# Swapping side chains on a minibinder for a TerB family protein

The target is a TerB family tellurite resistance protein from Cytophagales.

Target sequence: MSEEILRLVHQAHALTEQSAATETDYWQRKKMILADLSLHLVQAALRQERPDAQELKRYLFSVLTVADGFLDDVELKPMAEVLLRAATPGQLPQ

Starting minibinder: SSSSSSSSSSSSLSRSEKKALKKALKEAVKLANAILAFLKALSSGSASKEEERAIKKLIKPLAKKLFAAVASADKKRHFKYYKKIVKALQ

A model of the two together, with the target as the first chain:
């Protein structure tokens, strides 16, 4: 099950990244980047039995950053701050 | 102002795509909270299986809504893969 999903994600990522790399329209490229980040989120959640929390956090933060550029009237800062706190290593003793 | 064609060749998201993106962001908030709970469980050495399941359950609706929000960017065949991924995530 996860292997099939990851294979599809890998194929979609290659096409999406290729499309973004050759796209000259700013907003079209941003849309392709957002689609690519969505694929990365799926991959980070499912690639291994335990989700990769750090990758999920990084890609989700990037989703919020890109989405903010598309939306004028949405409050994305609270969501980004939630993720940023988790990314702040001030409390990352191992 | 009168010259109209279907000129949404477009630069930004359509109105319906913005609505879909806003819905996706609500799912993103849920995922962010699940990620934070998972990180807290890892930091404390606790079992994390509930948090793992929550992340995996939230990925499908988020990805589905994000793909829907950017559907106009699919000038070629990416949408076929996105649909297959959403179906496989069931």
């Amino acid at each position: 099950m996860s292997e099939e999903i990851l294979r599809l994600v890998h194929q979609a990522h290659a096409l999406t990244e290729q499309s973004a790399a050759t796209e000259t329209d700013y907003w079209q490229r941003k849309k392709m980047i957002l689609a690519d980040l969505s694929l990365h989120l799926v991959q980070a959640a499912l690639r291994q039995e335990r989700p990769d929390a750090q990758e999920l956090k990084r890609y989700l933060f990037s989703v919020l950053t890109v989405a903010d550029g598309f939306l004028d009237d949405v409050e994305l800062k609270p969501m980004a701050e939630v993720l940023l706190r988790a990314a702040t290593p001030g409390q990352l003793p191992q | 102002s009168s010259s109209s064609s279907s000129s949404s060749s477009s630069s930004s998201l359509s109105r319906s795509e913005k609505k879909a993106l806003k819905k996706a962001l609500k799912e993103a908030v849920k995922l962010a909270n699940a990620i934070l709970a998972f990180l807290k469980a890892l930091s404390s050495g606790s079992a994390s299986k509930e948090e793992e399941r929550a992340i995996k359950k939230l990925i499908k609706p988020l990805a589905k809504k994000l793909f829907a929000a950017v559907a106009s960017a699919d000038k070629k065949r990416h949408f076929k893969y996105y649909k297959k991924i959403v179906k496989a995530l069931q």

Every structure and binding outcome here comes from computation, and nothing has been measured at the bench.

## Lys40Arg/His78Ile

With Lys40Arg/His78Ile, predicted binding falls far below that of the starting design, our current lead. The variant has no reliable bound structure. In the lead, binder Lys40 makes no lasting contact, while His78 on helix 3 rests against the target's Leu15, Thr16 and Met32 and hydrogen-bonds to the Leu15 backbone. Isoleucine cannot make that bond, so His78Ile is the likelier culprit.

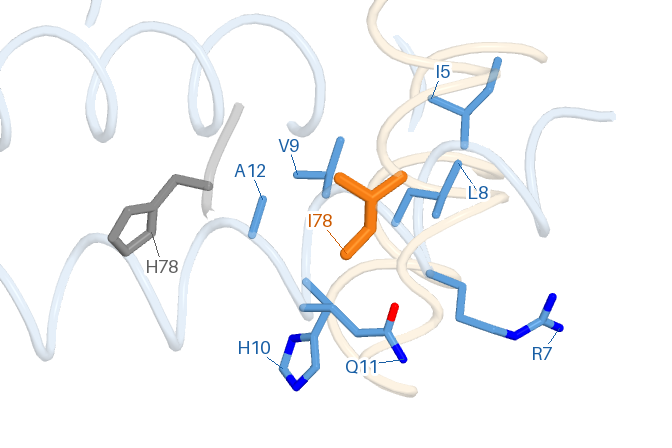
His78Ile overlaid on the earlier pose near target Leu8, Gln11 and Ala12, with the old side chain gray, the new one orange and target residues blue. Each close-up shows one of several predicted models, with close polar atoms joined by dashes; a bond that most other predictions lack is treated as absent in the text.

## Leu66Asp/Lys75Glu

This variant should bind far less tightly than the current lead, and its placement is uncertain. Leu66, on binder helix 2, sits against target Leu34, Ser38 and Val63, a mostly greasy spot for a charge. Lys75Glu, in a loop, turns a salt bridge with target Glu23 into a likely repulsion. Either could hurt.

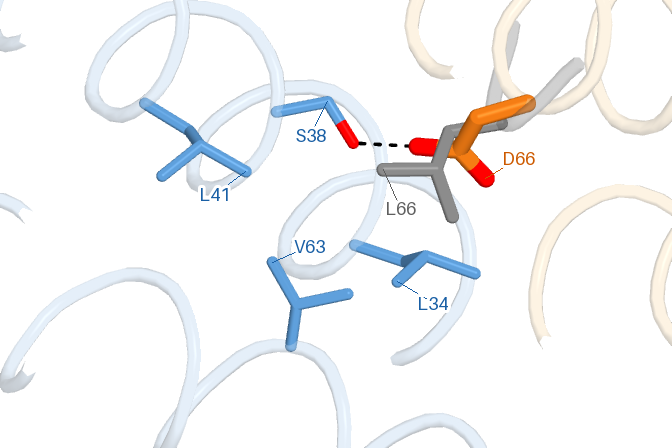
Leu66Asp beside target Leu34, Ser38 and Val63.

## Leu21His/Leu39Arg/Ala63Val/His78Glu

The computed outcome for these four swaps is strongly negative, with no convincing complex. On binder helix 1, Leu21 normally covers target Ala67, Phe70 and Leu71, and Leu39 touches Ala53. Both become polar, and arginine may also repel nearby target Lys57. His78 is replaced again, while Ala63 only grazed target Val42. The effects can't be separated.

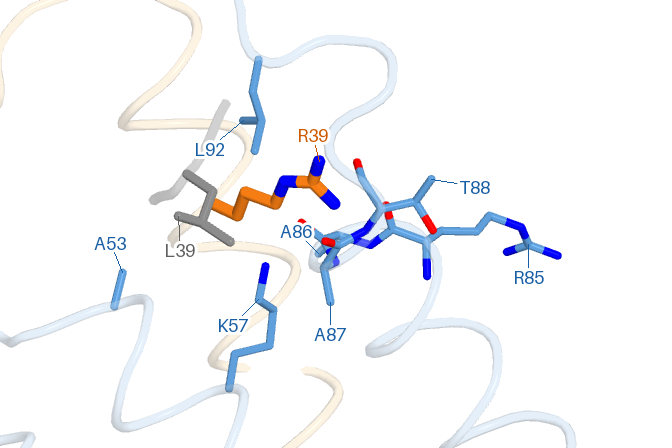
Leu39Arg overlaid on the earlier pose near target Ala53, Lys57 and Ala86.

## Leu36Ala/Leu66Lys/Ser72Thr/Leu89Lys

Set against the current lead, this variant is a much weaker predicted binder and finds no dependable pose. Three binder leucines go at once: Leu36 against target Val82 and Ala86, Leu66 against Leu34 and Val63, and Leu89 against Leu46. Shrinking or charging them plausibly costs more than the mild change at Ser72, which hydrogen-bonds to target Lys31.

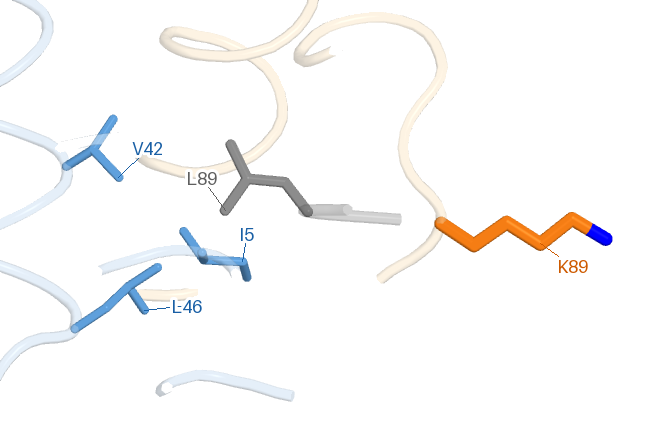
Leu89Lys overlaid on the earlier pose near target Ile5, Val42 and Leu46.

## Ser11Asn/Leu36Phe

With Ser11Asn/Leu36Phe, predicted binding holds steady. Binder Ser11 only brushed target Trp27, whereas asparagine hydrogen-bonds to Asp25 and uses its backbone to bond to Lys31. Phe36 keeps target Val82 and Ala86 and adds Leu83, while binder His78 slips off Thr16. The extra contacts bring no net gain, so the lead stays.

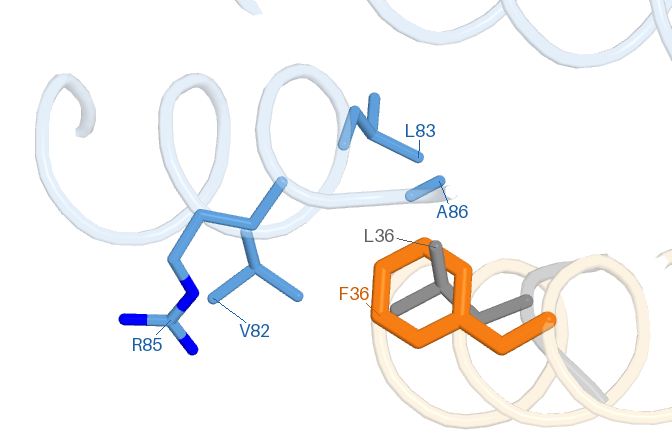
Leu36Phe beside target Val82, Leu83 and Ala86.

## Leu21Phe/Glu52Ser/Phe67Tyr/Tyr82Leu

This variant should bind much less tightly than the current lead, and no trustworthy pose emerges. Binder Glu52 gives up the charge that paired with target Arg50. Phe67 gains a hydroxyl beside target Ser38 and Leu39, Tyr82 loses the ring lying on Ala12, Ala35 and Leu39, and Leu21 grows next to Phe70. No single cause stands out.

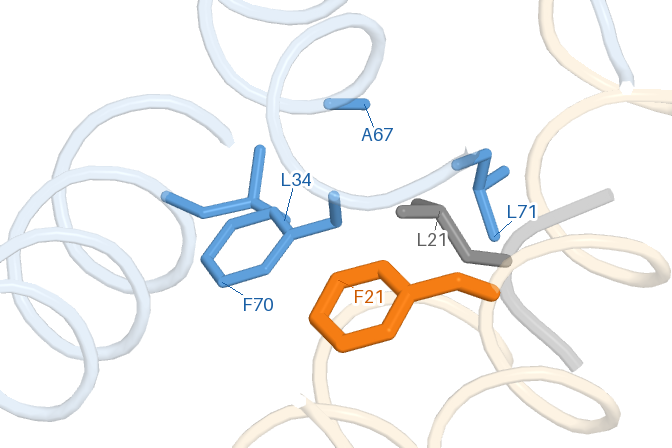
Leu21Phe beside target Ala67, Phe70 and Leu71.

## Leu13Tyr/Leu66Ile

The computed result is sharply negative for binding, with the complex left unresolved. Leu13, in the binder's opening loop, nestles against target Lys31 and Phe70, where tyrosine may be too bulky. Ile66 keeps leucine's greasy character but branches closer to the backbone, which could alter its fit against target Leu34 and Val63.

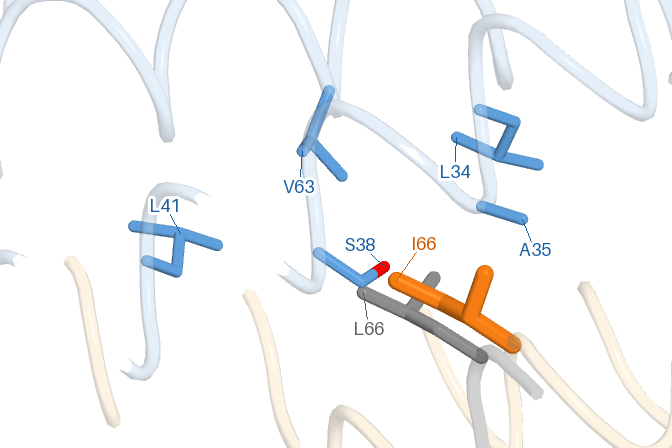
Leu66Ile beside target Leu34, Ser38 and Val63.

## Leu39Glu/Leu66Ile

Compared with the current lead, this variant is a stronger predicted binder, and both swaps carry forward. Glu39 keeps the contact with target Ala53 and adds a hydrogen bond to Gln54 and a salt bridge to Lys57. Ile66 holds target Leu34 and Ser38 but lets go of Val63. Since isoleucine is tolerated here, Leu13Tyr probably caused the previous drop.

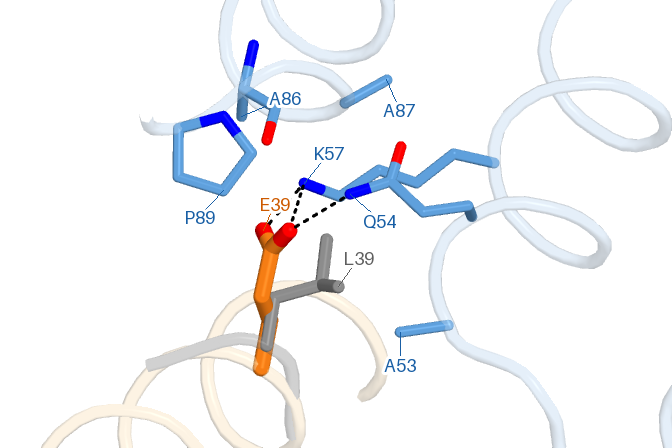
Leu39Glu beside target Ala53, Gln54 and Lys57.

## Ser12Asn/Leu21Phe

With Ser12Asn/Leu21Phe, modelled binding is about unchanged, and the lead stays. Asn12 remains on target Trp27 but loses serine's backbone hydrogen bond to Lys31. Phe21 keeps target Phe70 and Leu71 and trades Ala67 for Leu34. This patch seems to accept a ring, suggesting that the earlier Leu21Phe variant suffered from its other swaps.

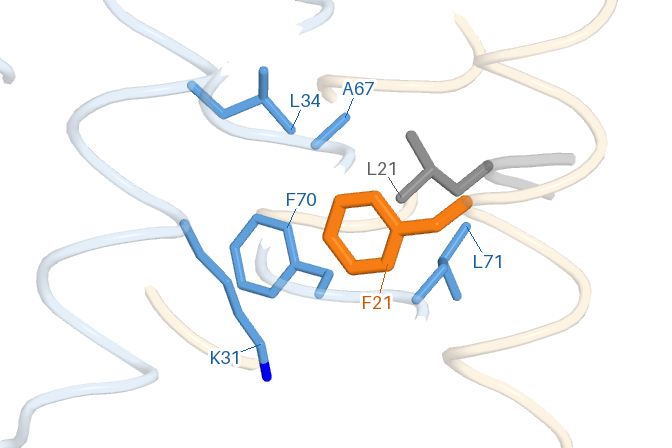
Leu21Phe among target Leu34, Ala67, Phe70 and Leu71.

## Leu13Arg/Phe38Leu/Lys56Ser/Ala63Met

This variant should bind less tightly than the current lead. Arg13 drifts from target Lys31 and Phe70. Phe38 spanned target Arg50, Pro51 and Ala53, but leucine reaches only Pro51. Ser56 loses lysine's contacts with target Leu46, Pro51 and the Glu49 backbone, and binder Glu52's salt bridge to Arg50 also goes. Met63's new packing on target Ser38 and Val42 apparently can't compensate.

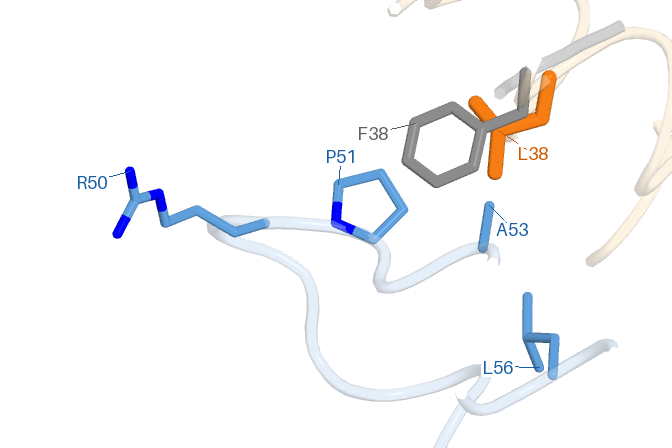
Phe38Leu beside target Arg50, Pro51 and Ala53.

## Leu21Lys/Tyr82Met

The computed outcome is heavily negative, and the binder has no clear placement. Lys21 brings a charge to the greasy patch of target Ala67, Phe70 and Leu71. Met82 drops both tyrosine's ring and the hydrogen bond it makes to target Thr16 in the lead. Histidine at 21 also appeared in a poor variant, hinting that this position prefers nonpolar residues.

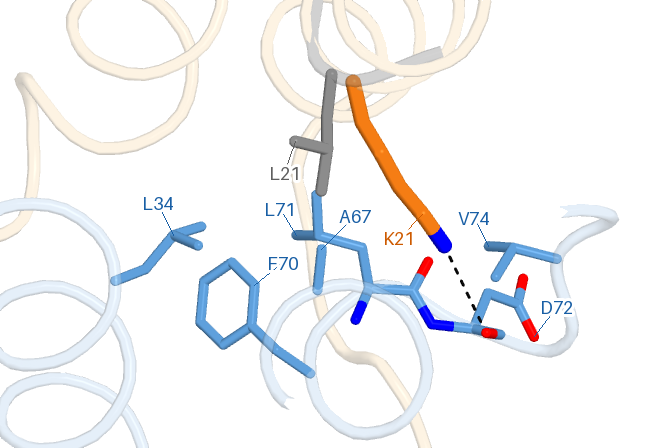
Leu21Lys beside target Ala67, Phe70 and Leu71.

## Ser11Val/Ile55Arg/Ile66Asp/Leu89Ile

Next to the current lead, this variant is a far weaker predicted binder. Asp66 hydrogen-bonds to target Ser38 but abandons Leu34, and Arg55 leaves target Leu56 for Pro51. Ile89 keeps target Ile5 but loses Val42, while Val11 only skims Trp27. Replacing two hydrophobic anchors on helix 2 with charges is the likeliest explanation.

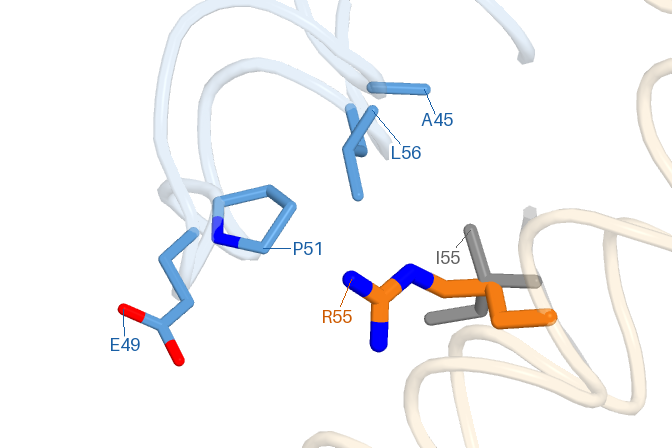
Ile55Arg near target Pro51 and Leu56.

## Leu13Ile/Lys84Glu

With Leu13Ile/Lys84Glu, predicted binding stays level, so neither swap is kept. Ile13 touches target Lys31 and Phe70 just as leucine did. Glu84 leans on target Leu8 as lysine did, suggesting that this contact depends on the side chain's carbon stem more than its charge.

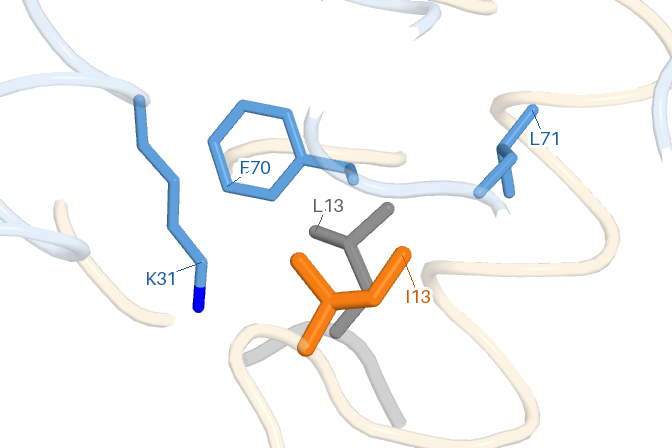
Leu13Ile beside target Lys31 and Phe70.

## Ser9Asn/Phe38Tyr

This variant should bind more tightly than the current lead, and it takes over with both swaps. Tyr38 keeps target Pro51 and Ala53, trades Arg50 for Leu56, and adds a hydrogen bond to the Pro51 backbone. Binder position 9 has no lasting contact before or after, so tyrosine is the more plausible source of the gain, though it isn't tested alone.

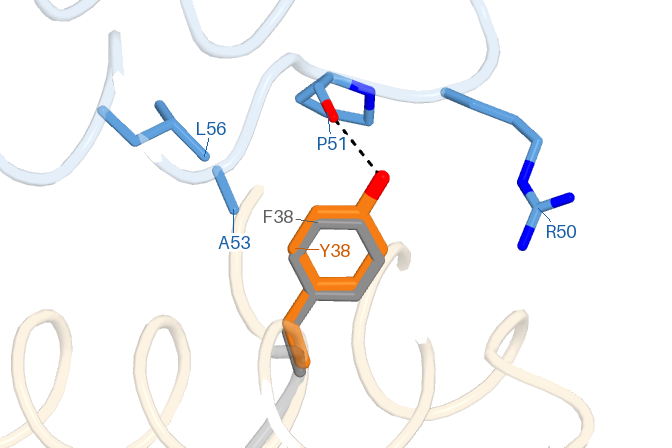
Phe38Tyr beside target Pro51, Ala53 and Leu56.

## Tyr38His/Ile59Phe

The computed effect on binding is negative. His38 preserves the hydrogen bond to the target's Pro51 backbone but loses the packing on Pro51, Ala53 and Leu56. On helix 2, Phe59 keeps target Val42 and Ala45 and exchanges Leu41 for Leu46. The hydrogen bond may be worth little without the larger ring, or phenylalanine may fit poorly.

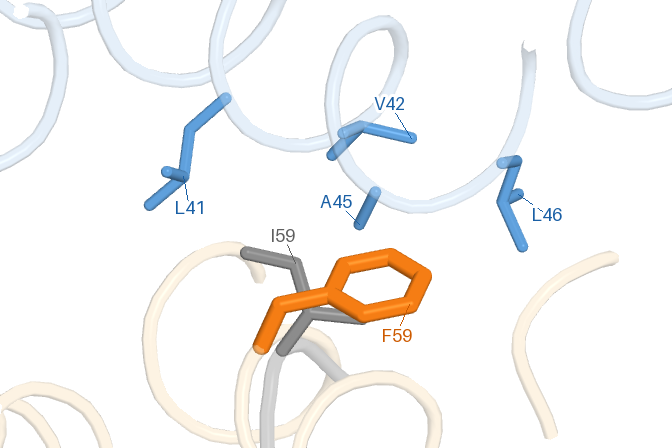
Ile59Phe beside target Leu41, Val42, Ala45 and Leu46.

## Leu25Val/Glu39Leu/Lys60Ala/Tyr82Asn

Set against the current lead, this variant is a stronger predicted binder, and all four swaps carry forward. Val25 keeps target Leu76 but loses Ala67 and Leu71. The restored Leu39 rests on target Ala53 and Lys57 without glutamate's polar bonds. Asn82 only grazes target Ala12, and position 60 still has no steady partner.

Those losses don't explain the improvement. Binder Glu52, Ile55 and Lys56 all gain contact with target Pro51, so the binder may simply seat better.

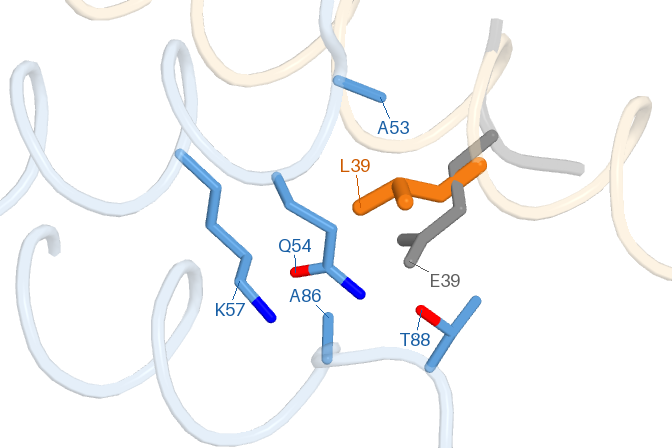
Glu39Leu beside target Ala53, Gln54 and Lys57.

## Asn9Gln/Ser43Glu/Phe67Tyr/Ser72Glu

With these swaps, predicted binding weakens. Glu72 loses serine's hydrogen bond to target Lys31 and forms no salt bridge in its place. Tyr67 keeps target Ala35 and Leu39 but loses Ser38, and binder Val70 comes off Leu34. Positions 9 and 43 have only fleeting contacts, so the helix 2 swaps are the likelier cause.

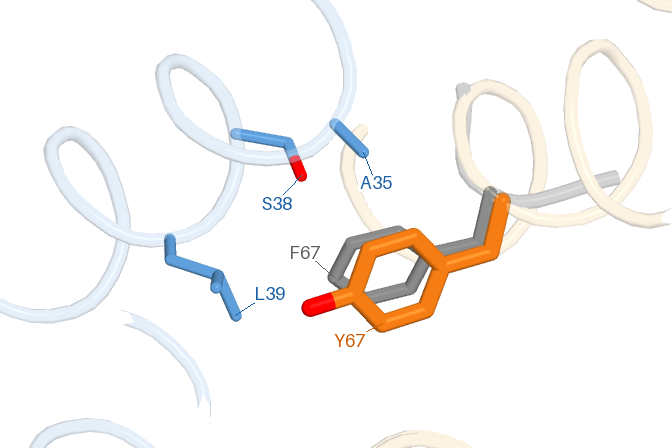
Phe67Tyr beside target Ala35, Ser38 and Leu39.

## The design and its target

The best design overall carries Ser9Asn/Leu25Val/Phe38Tyr/Lys60Ala/Leu66Ile/Tyr82Asn, with position 39 back at leucine. It is predicted to bind far better than the starting design, through a confidently modelled interface.

Final sequence: SSSSSSSSNSSSLSRSEKKALKKAVKEAVKLANAILAYLKALSSGSASKEEERAIKKLIAPLAKKIFAAVASADKKRHFKYNKKIVKALQ

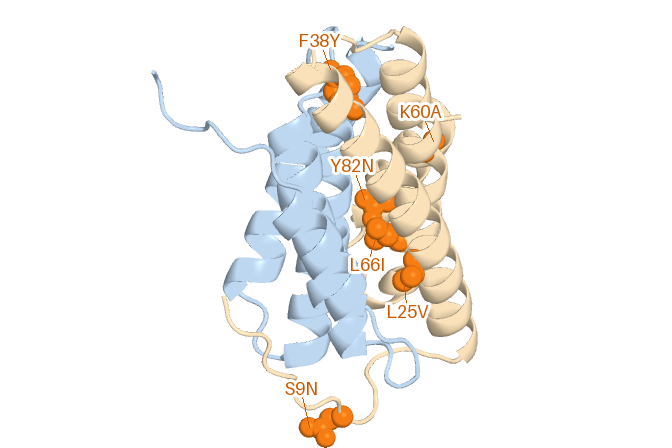
The final complex, with the target pale blue, the binder pale orange and side chains that differ from the start as orange spheres.

The predictions favor a broad hydrophobic surface across all three binder helices. Target Phe70 and Leu71 are best served by leucine or isoleucine at binder position 13, for Phe70, and leucine or phenylalanine at 21, for both. Binder Ile55, Ile59, Ile66 and Phe67 cover the target's stretch from Leu34 to Leu56, while Tyr81, Ile85 and Leu89 lie along its first helix. Around target Pro51, the preferred residue is tyrosine at binder 38, which both packs and hydrogen-bonds, supported by Glu52 and Lys56. Binder Ser72 and His78 supply polar contacts that look worth keeping.

The predictions argue against charges at binder positions 21, 55 and 66, tyrosine or arginine at 13, smaller side chains at 38, and tyrosine at 67. Those swaps all came with others, so each warning is an inference. Neither a salt bridge at 39 nor a ring at 82 appears essential, and added contacts do not always improve predicted binding.